Side-chain changes in a minibinder directed at a manganese transporter

The starting design was a helical minibinder of 68 residues that could not be placed with confidence on its target, a manganese transporter. Its residues therefore had no dependable contacts. All structures were computed, as was every verdict on whether a mutation strengthened, weakened or maintained binding; nothing was measured.

Target sequence: MSKAVVVKDLFVSYQGNQAIQDVSFSIEEGKIIGIIGPNGAGKSTVMKAVLDLIPRDKGEIRVLGEGIKRVRKRVAYVPQRSDIDWDFPIRVLDVVLIGTYPLLGVLKRPKKEHKEWALQCLKKVGMEDFKDRQIGELSGGQQQRVFLARALAQKAEIFFLDEPFVGIDVTSEETIIQILRELRKEGKTIIVVHHDLSKAEAYFDELLLLNKKLIHYGSVREVLNPNIMSKAYAGQGIFFSSQEEVHSS

Starting binder sequence: MPLSDSRILAILDEALRLADENPGDPEAMRAIERVVEALIKQAGSSEIKFFVLQVLDDIREMARRGRR

Each round applied mutations to the baseline, meaning the best binder up to that point, and compared the result with it.

The first round introduced Glu47Met + Phe50Leu in the binder's third helix, where neither original residue had an established partner. Predicted binding was essentially unchanged, and the starting design remained the baseline. In the variant, Met47 lay against target Ile84, Phe88 and Phe147 and made a backbone hydrogen bond to Arg150, while Leu50 touched target Arg72. Methionine suits such hydrophobic neighbours, but these contacts brought no evident advantage.

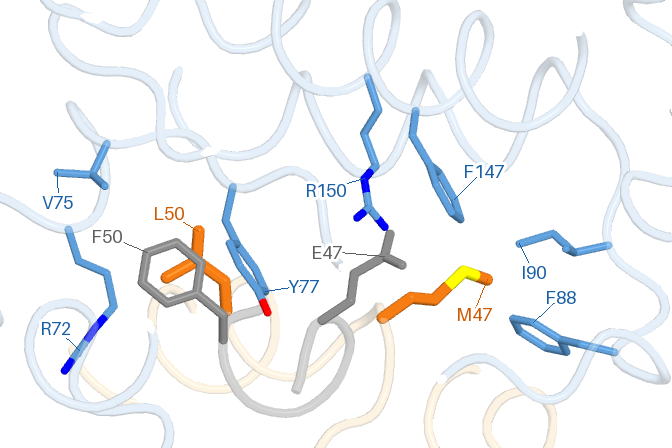
Glu47Met + Phe50Leu with target Arg72, Phe88, Phe147 and Arg150, showing old side chains in gray, new ones in orange and target residues in blue. The close-ups each come from a single predicted structure, whose polar contacts are dashed; the text counts only contacts that most of the models share.

Round two combined Arg17Tyr + Phe50Asp, in the first and third helices, again with no known contacts to start from. The variant was a poorer predicted binder and was set aside. Its placement stayed uncertain. Exchanging an aromatic ring for a small carboxylate may have removed useful hydrophobic surface, although Tyr17 could also have been responsible.

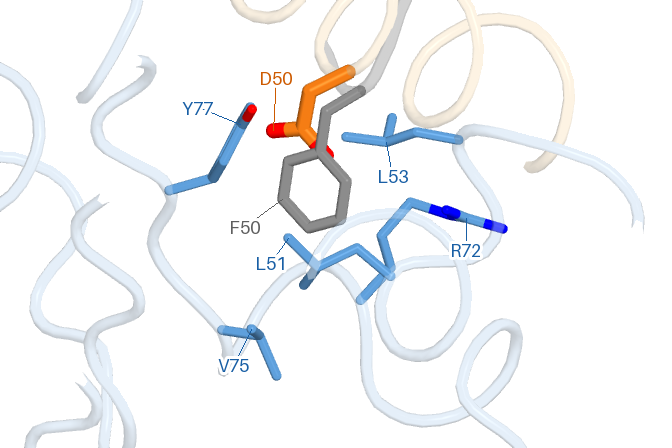
Phe50Asp with target Leu51, Leu53, Arg72, Val75 and Tyr77.

In round three, Gln54Asn + Val55Thr altered adjacent third-helix residues whose partners were undefined. The predicted effect was negative. No reliable interface emerged to explain this, though asparagine and threonine are both relatively poor helix formers.

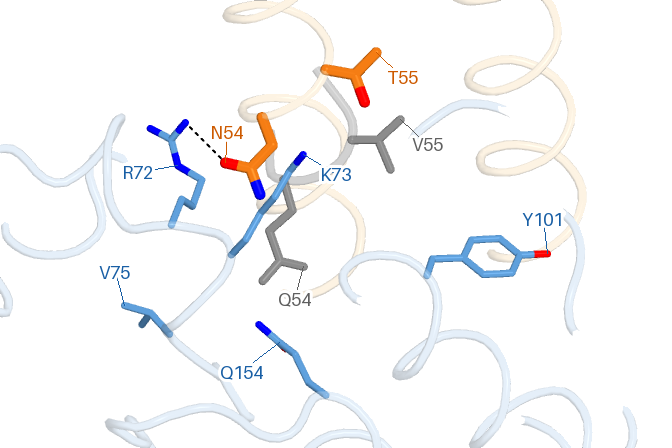
Gln54Asn + Val55Thr with target Arg72, Lys73, Val75 and Tyr101.

Round four tested Ser6Met + Leu53Asp, at first- and third-helix positions with no assigned contacts. Predicted binding was weaker. The pair added a hydrophobic side chain to one helix and a negative charge to the other, but without a trustworthy placement the cause remained open.

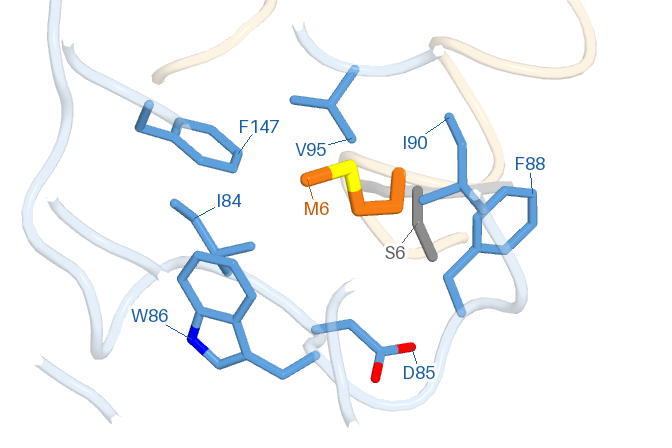
Ser6Met near target Ile84, Asp85 and Phe88, with the old binder laid onto the new pose.

Asp13Arg + Phe50Lys, in round five, put positive charges into the first and third helices in place of residues without identified partners. The pair was predicted to weaken binding, and the binder again lacked a settled position. Both charged replacements of Phe50 had now accompanied a loss, whereas leucine had not, suggesting a preference for a hydrophobic side chain.

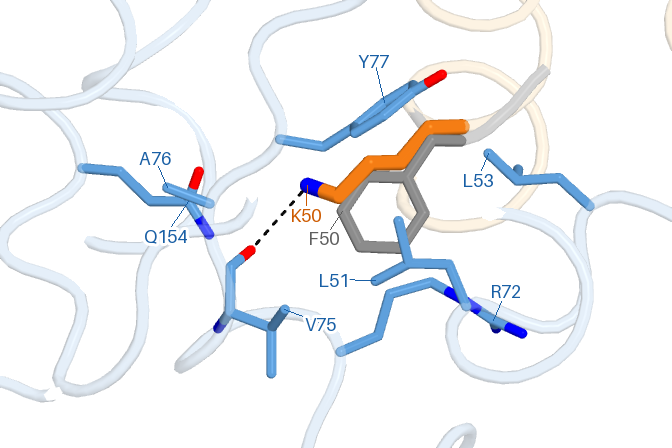
Phe50Lys with target Leu51, Leu53, Arg72 and Tyr77.

Round six made Ser45Ala + Asp57Val, in the loop before the third helix and in that helix itself, where the original contacts were likewise unknown. The result was a poorer predicted binder. Two polar groups had been removed, but no dependable contacts linked either to the loss.

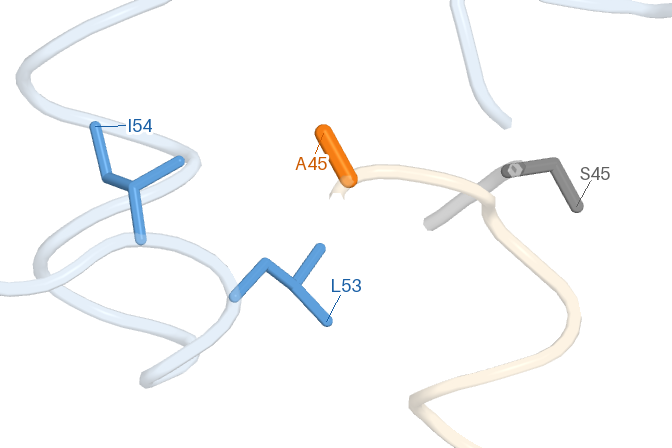
Ser45Ala near target Leu53 and Ile54, with the old binder superimposed on the new pose.

In round seven, Leu9Phe + Leu53Met replaced a first-helix and a third-helix leucine, neither with a defined partner. Predicted binding stayed about the same, so the starting design was retained. Both mutations preserved hydrophobic character, perhaps explaining the lack of effect, and the placement remained unresolved.

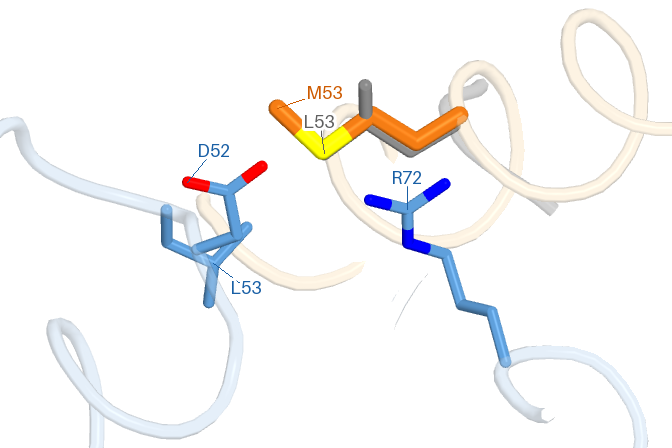
Binder mutation Leu53Met with target Asp52, Leu53 and Arg72.

Round eight introduced Asp20Arg + Leu53Lys into the first and third helices, still without prior contacts for comparison. The variant was a better predicted binder and became the baseline. Arg20 hydrogen-bonded to the backbone of target Val106 and lay against Leu107 and Arg109, despite sharing the latter's charge. Lys53 formed a salt bridge with target Asp52 and a hydrogen bond to its backbone; it also touched the like-charged target Arg72 and made a backbone hydrogen bond to it. Attraction to Asp52 would fit the series at binder position 53, where aspartate accompanied a loss, methionine no change and lysine a gain, but none was tested alone.

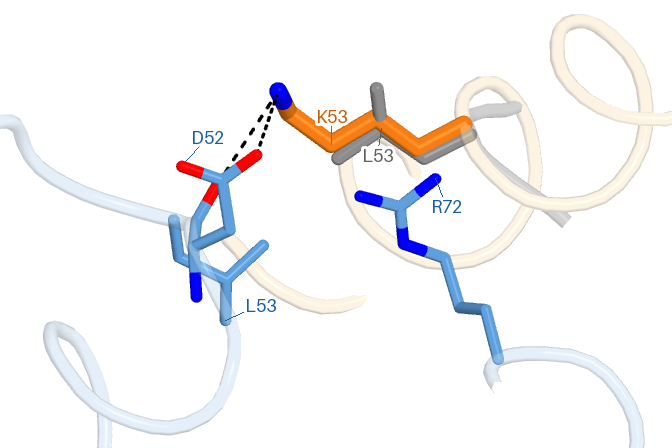
Binder mutation Leu53Lys with target Asp52, Leu53 and Arg72.

Round nine made Gln54Met + Arg60Glu in the third helix. Gln54 had touched target Arg72 and hydrogen-bonded to its backbone, while Arg60 had sat near the similarly charged target Lys69. Predicted binding was much stronger, and both mutations were carried forward. Met54 gave up the hydrogen bond but reached across target Arg72, Lys73, Tyr101 and Pro102. Glu60 formed a salt bridge with Lys69, as did binder Asp57, although binder Asp58 lost contact with Lys73. Broader nonpolar contact and the conversion of repulsion into attraction may both have contributed.

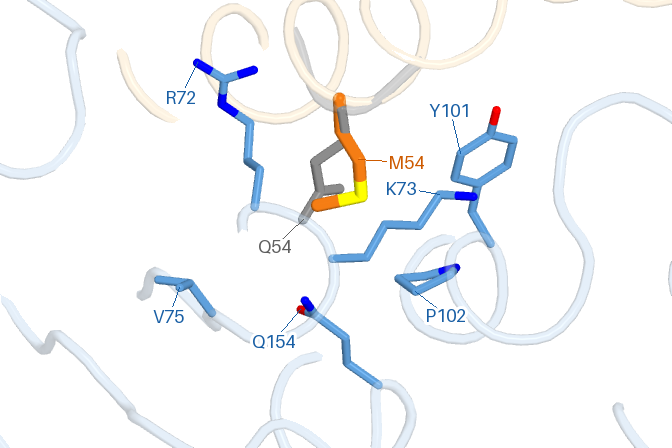
Gln54Met with target Arg72, Lys73, Tyr101 and Pro102.

Round ten tested Leu9Ser + Phe51Leu. Leu9 had rested against target Phe88, and Phe51, in the third helix, against target Ile98 and Tyr101. The modelled interface deteriorated sharply, and the pair was discarded. Ser9 made no consistent contact, and Leu51 reached only Ile98. Binder Leu16 shifted from target Val106 to Leu107, Arg20 lost its hydrogen bond to Val106, and binder Asp5 no longer rested against target Asp85. The smaller side chains probably left hydrophobic surface uncovered and loosened the first helix.

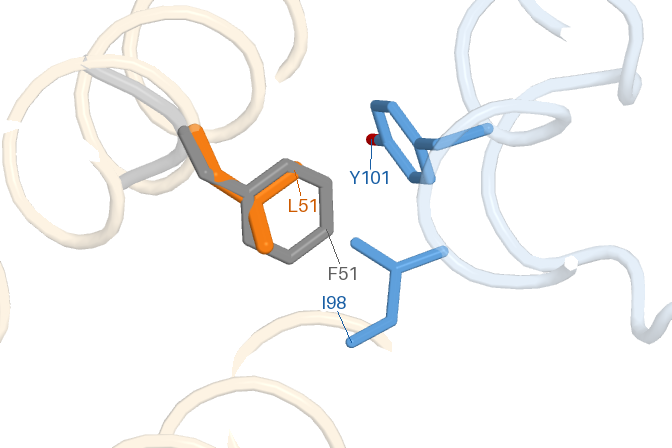
Phe51Leu with target Ile98 and Tyr101.

In round eleven, Ser46Thr + Glu47Asp altered the beginning of the third helix. Ser46 had touched target Tyr77, and Glu47 had contacted target Pro79 and Arg150, forming a salt bridge with the latter. The predicted effect was positive, and this variant became the baseline. Thr46 hydrogen-bonded to Tyr77 and also reached target Lys48 and Leu53, while the shorter Asp47 kept the salt bridge and the Pro79 contact. Threonine's extra methyl group plausibly improved the fit, though its contribution was not separated from that of aspartate.

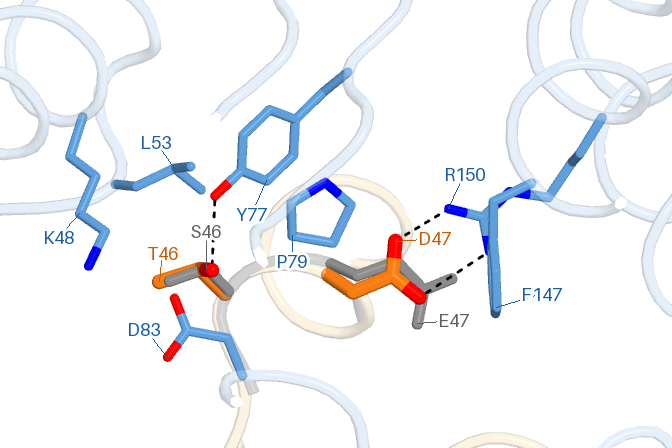
Ser46Thr + Glu47Asp with target Lys48, Leu53, Tyr77, Pro79 and Arg150.

Round twelve applied Leu9Tyr + Arg20Met to the first helix. Leu9 had contacted target Phe88, and Arg20 had lain along target Val106, Leu107 and Arg109, hydrogen-bonding to the Val106 backbone. The variant was a far poorer predicted binder and was not kept. Tyr9 touched target Ile98 instead, Met20 retained only Leu107, and binder Leu16 and Ile59 both lost Val106. Methionine removed a like-charge pairing, but its side chain cannot donate a hydrogen bond, which may have loosened the hold on this target loop. The bulkier Tyr9 may also have displaced the helix.

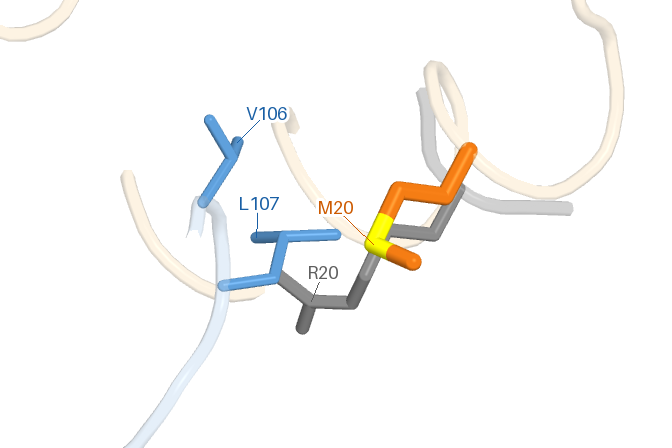
Arg20Met near target Val106 and Leu107, with the old binder laid onto the new pose.

Asp5Ser + Phe50Tyr followed in round thirteen. Asp5, in the first helix, had touched target Asp85 and made a backbone hydrogen bond to it despite their shared charge. Phe50 had sat among target Leu51, Leu53, Arg72, Val75 and Tyr77. The pair was predicted to weaken binding greatly. Ser5 had no lasting contact, whereas Tyr50 kept the ring's neighbours and added hydrogen bonds to the Arg72 and Val75 backbones. Binder Phe51 gained contacts, but Thr46 lost target Lys48 and Leu53, and Leu16 lost target Val106. Accommodating the hydroxyl may have shifted the binder, although losing the Asp5 contact could equally have mattered.

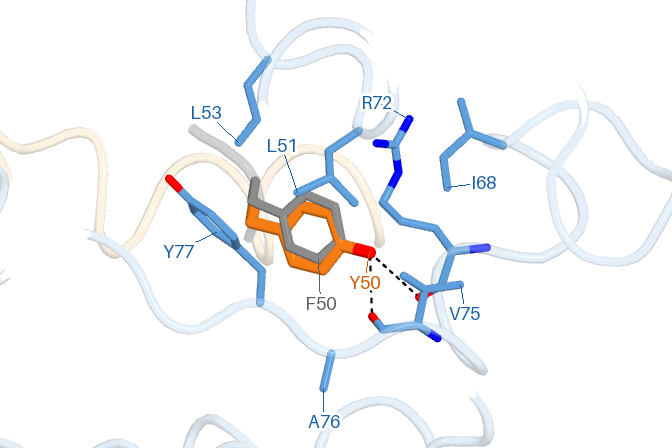
Phe50Tyr with target Leu51, Leu53, Arg72, Val75 and Tyr77.

Round fourteen combined Asp5Ser + Met54Ile. In the baseline, Asp5 met target Asp85, and Met54 spanned target Arg72, Lys73, Tyr101 and Pro102. Predicted binding was far weaker. Ser5 kept the backbone hydrogen bond and also touched target Phe88, but Ile54 missed Tyr101. Binder Asp57 no longer rested against target Lys69, nor Ile59 against target Val106. Branched isoleucine probably lacked methionine's reach; glutamine had also missed Tyr101. A contribution from Ser5 could not be excluded.

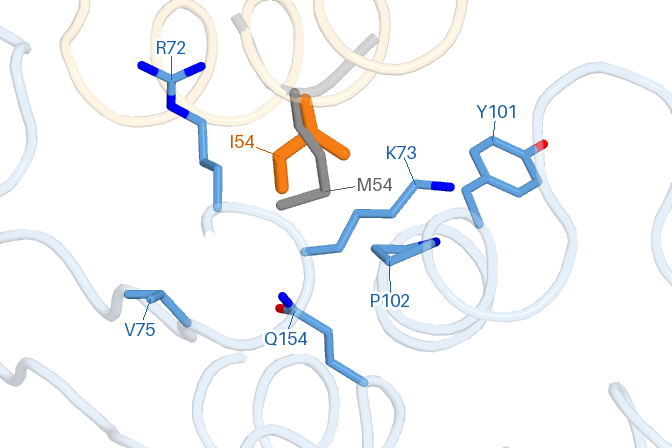
Met54Ile with target Arg72, Lys73, Tyr101 and Pro102.

Round fifteen tested Asp5Ser + Ser45Thr. Asp5 had lain against target Asp85, while the loop residue Ser45 had only grazed target Asp83. The predicted effect was strongly negative, and the baseline stood. Ser5 added a hydrogen bond to Asp85, and Thr45 settled against Asp83. Elsewhere, binder Phe51 exchanged target Tyr101 for Arg150, Leu16 lost target Val106, and the Arg20 hydrogen bond moved to target Leu107. The local contacts did not explain the loss, though these distant shifts might have. Asp5Ser was common to three large losses but was never isolated.

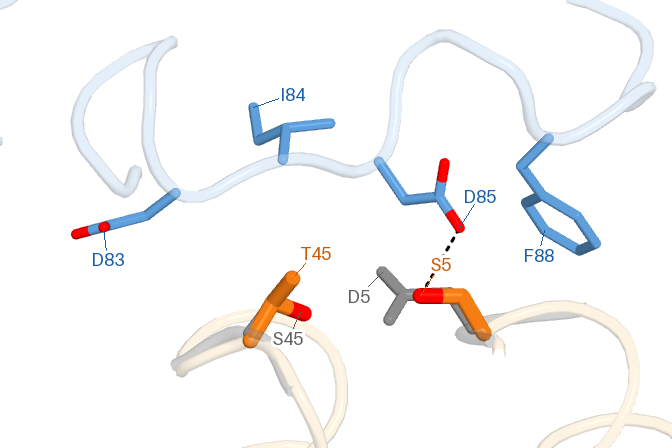
Asp5Ser + Ser45Thr with target Asp83, Ile84, Asp85 and Phe88.

The best design was that of round eleven, carrying Asp20Arg + Ser46Thr + Glu47Asp + Leu53Lys + Gln54Met + Arg60Glu. It was a far better predicted binder than the starting design, and its interface was modelled with confidence.

Final binder sequence: MPLSDSRILAILDEALRLARENPGDPEAMRAIERVVEALIKQAGSTDIKFFVKMVLDDIEEMARRGRR

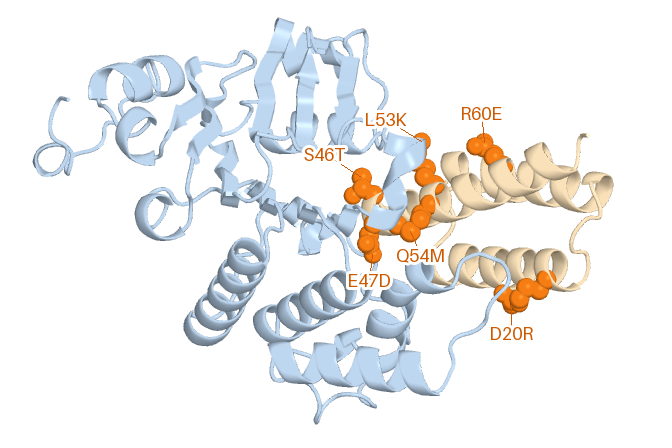
The whole final complex, with the target in pale blue, the binder in pale orange and side chains that differ from the start as orange spheres.

Since mutations always came in pairs, preferences at single positions remained inferences. The predictions favored an interface carried by the binder's third helix, with a hydrophobic centre: Phe50 among target Leu51, Leu53, Val75 and Tyr77, an aromatic Phe51 against target Ile98 and Tyr101, and a long, flexible Met54 reaching Tyr101 and Pro102. Around this centre they favored matched polar groups, with Thr46 at target Tyr77, Asp47 at target Arg150, Lys53 at target Asp52, and the acidic Asp57, Asp58 and Glu60 facing the target's basic patch of Lys69, Arg72 and Lys73. On the first helix, they favored keeping Asp5 beside target Asp85, Leu9 on target Phe88, and both the nonpolar Leu16 and the hydrogen-bond donor Arg20 at target Val106. They argued against charge or an added hydroxyl at binder position 50, an acid at 53, shorter side chains at 51 and 54, serine at 5, serine or tyrosine at 9, and methionine at 20, and more generally against new local contacts gained at the expense of the hold on target Tyr101 and Val106.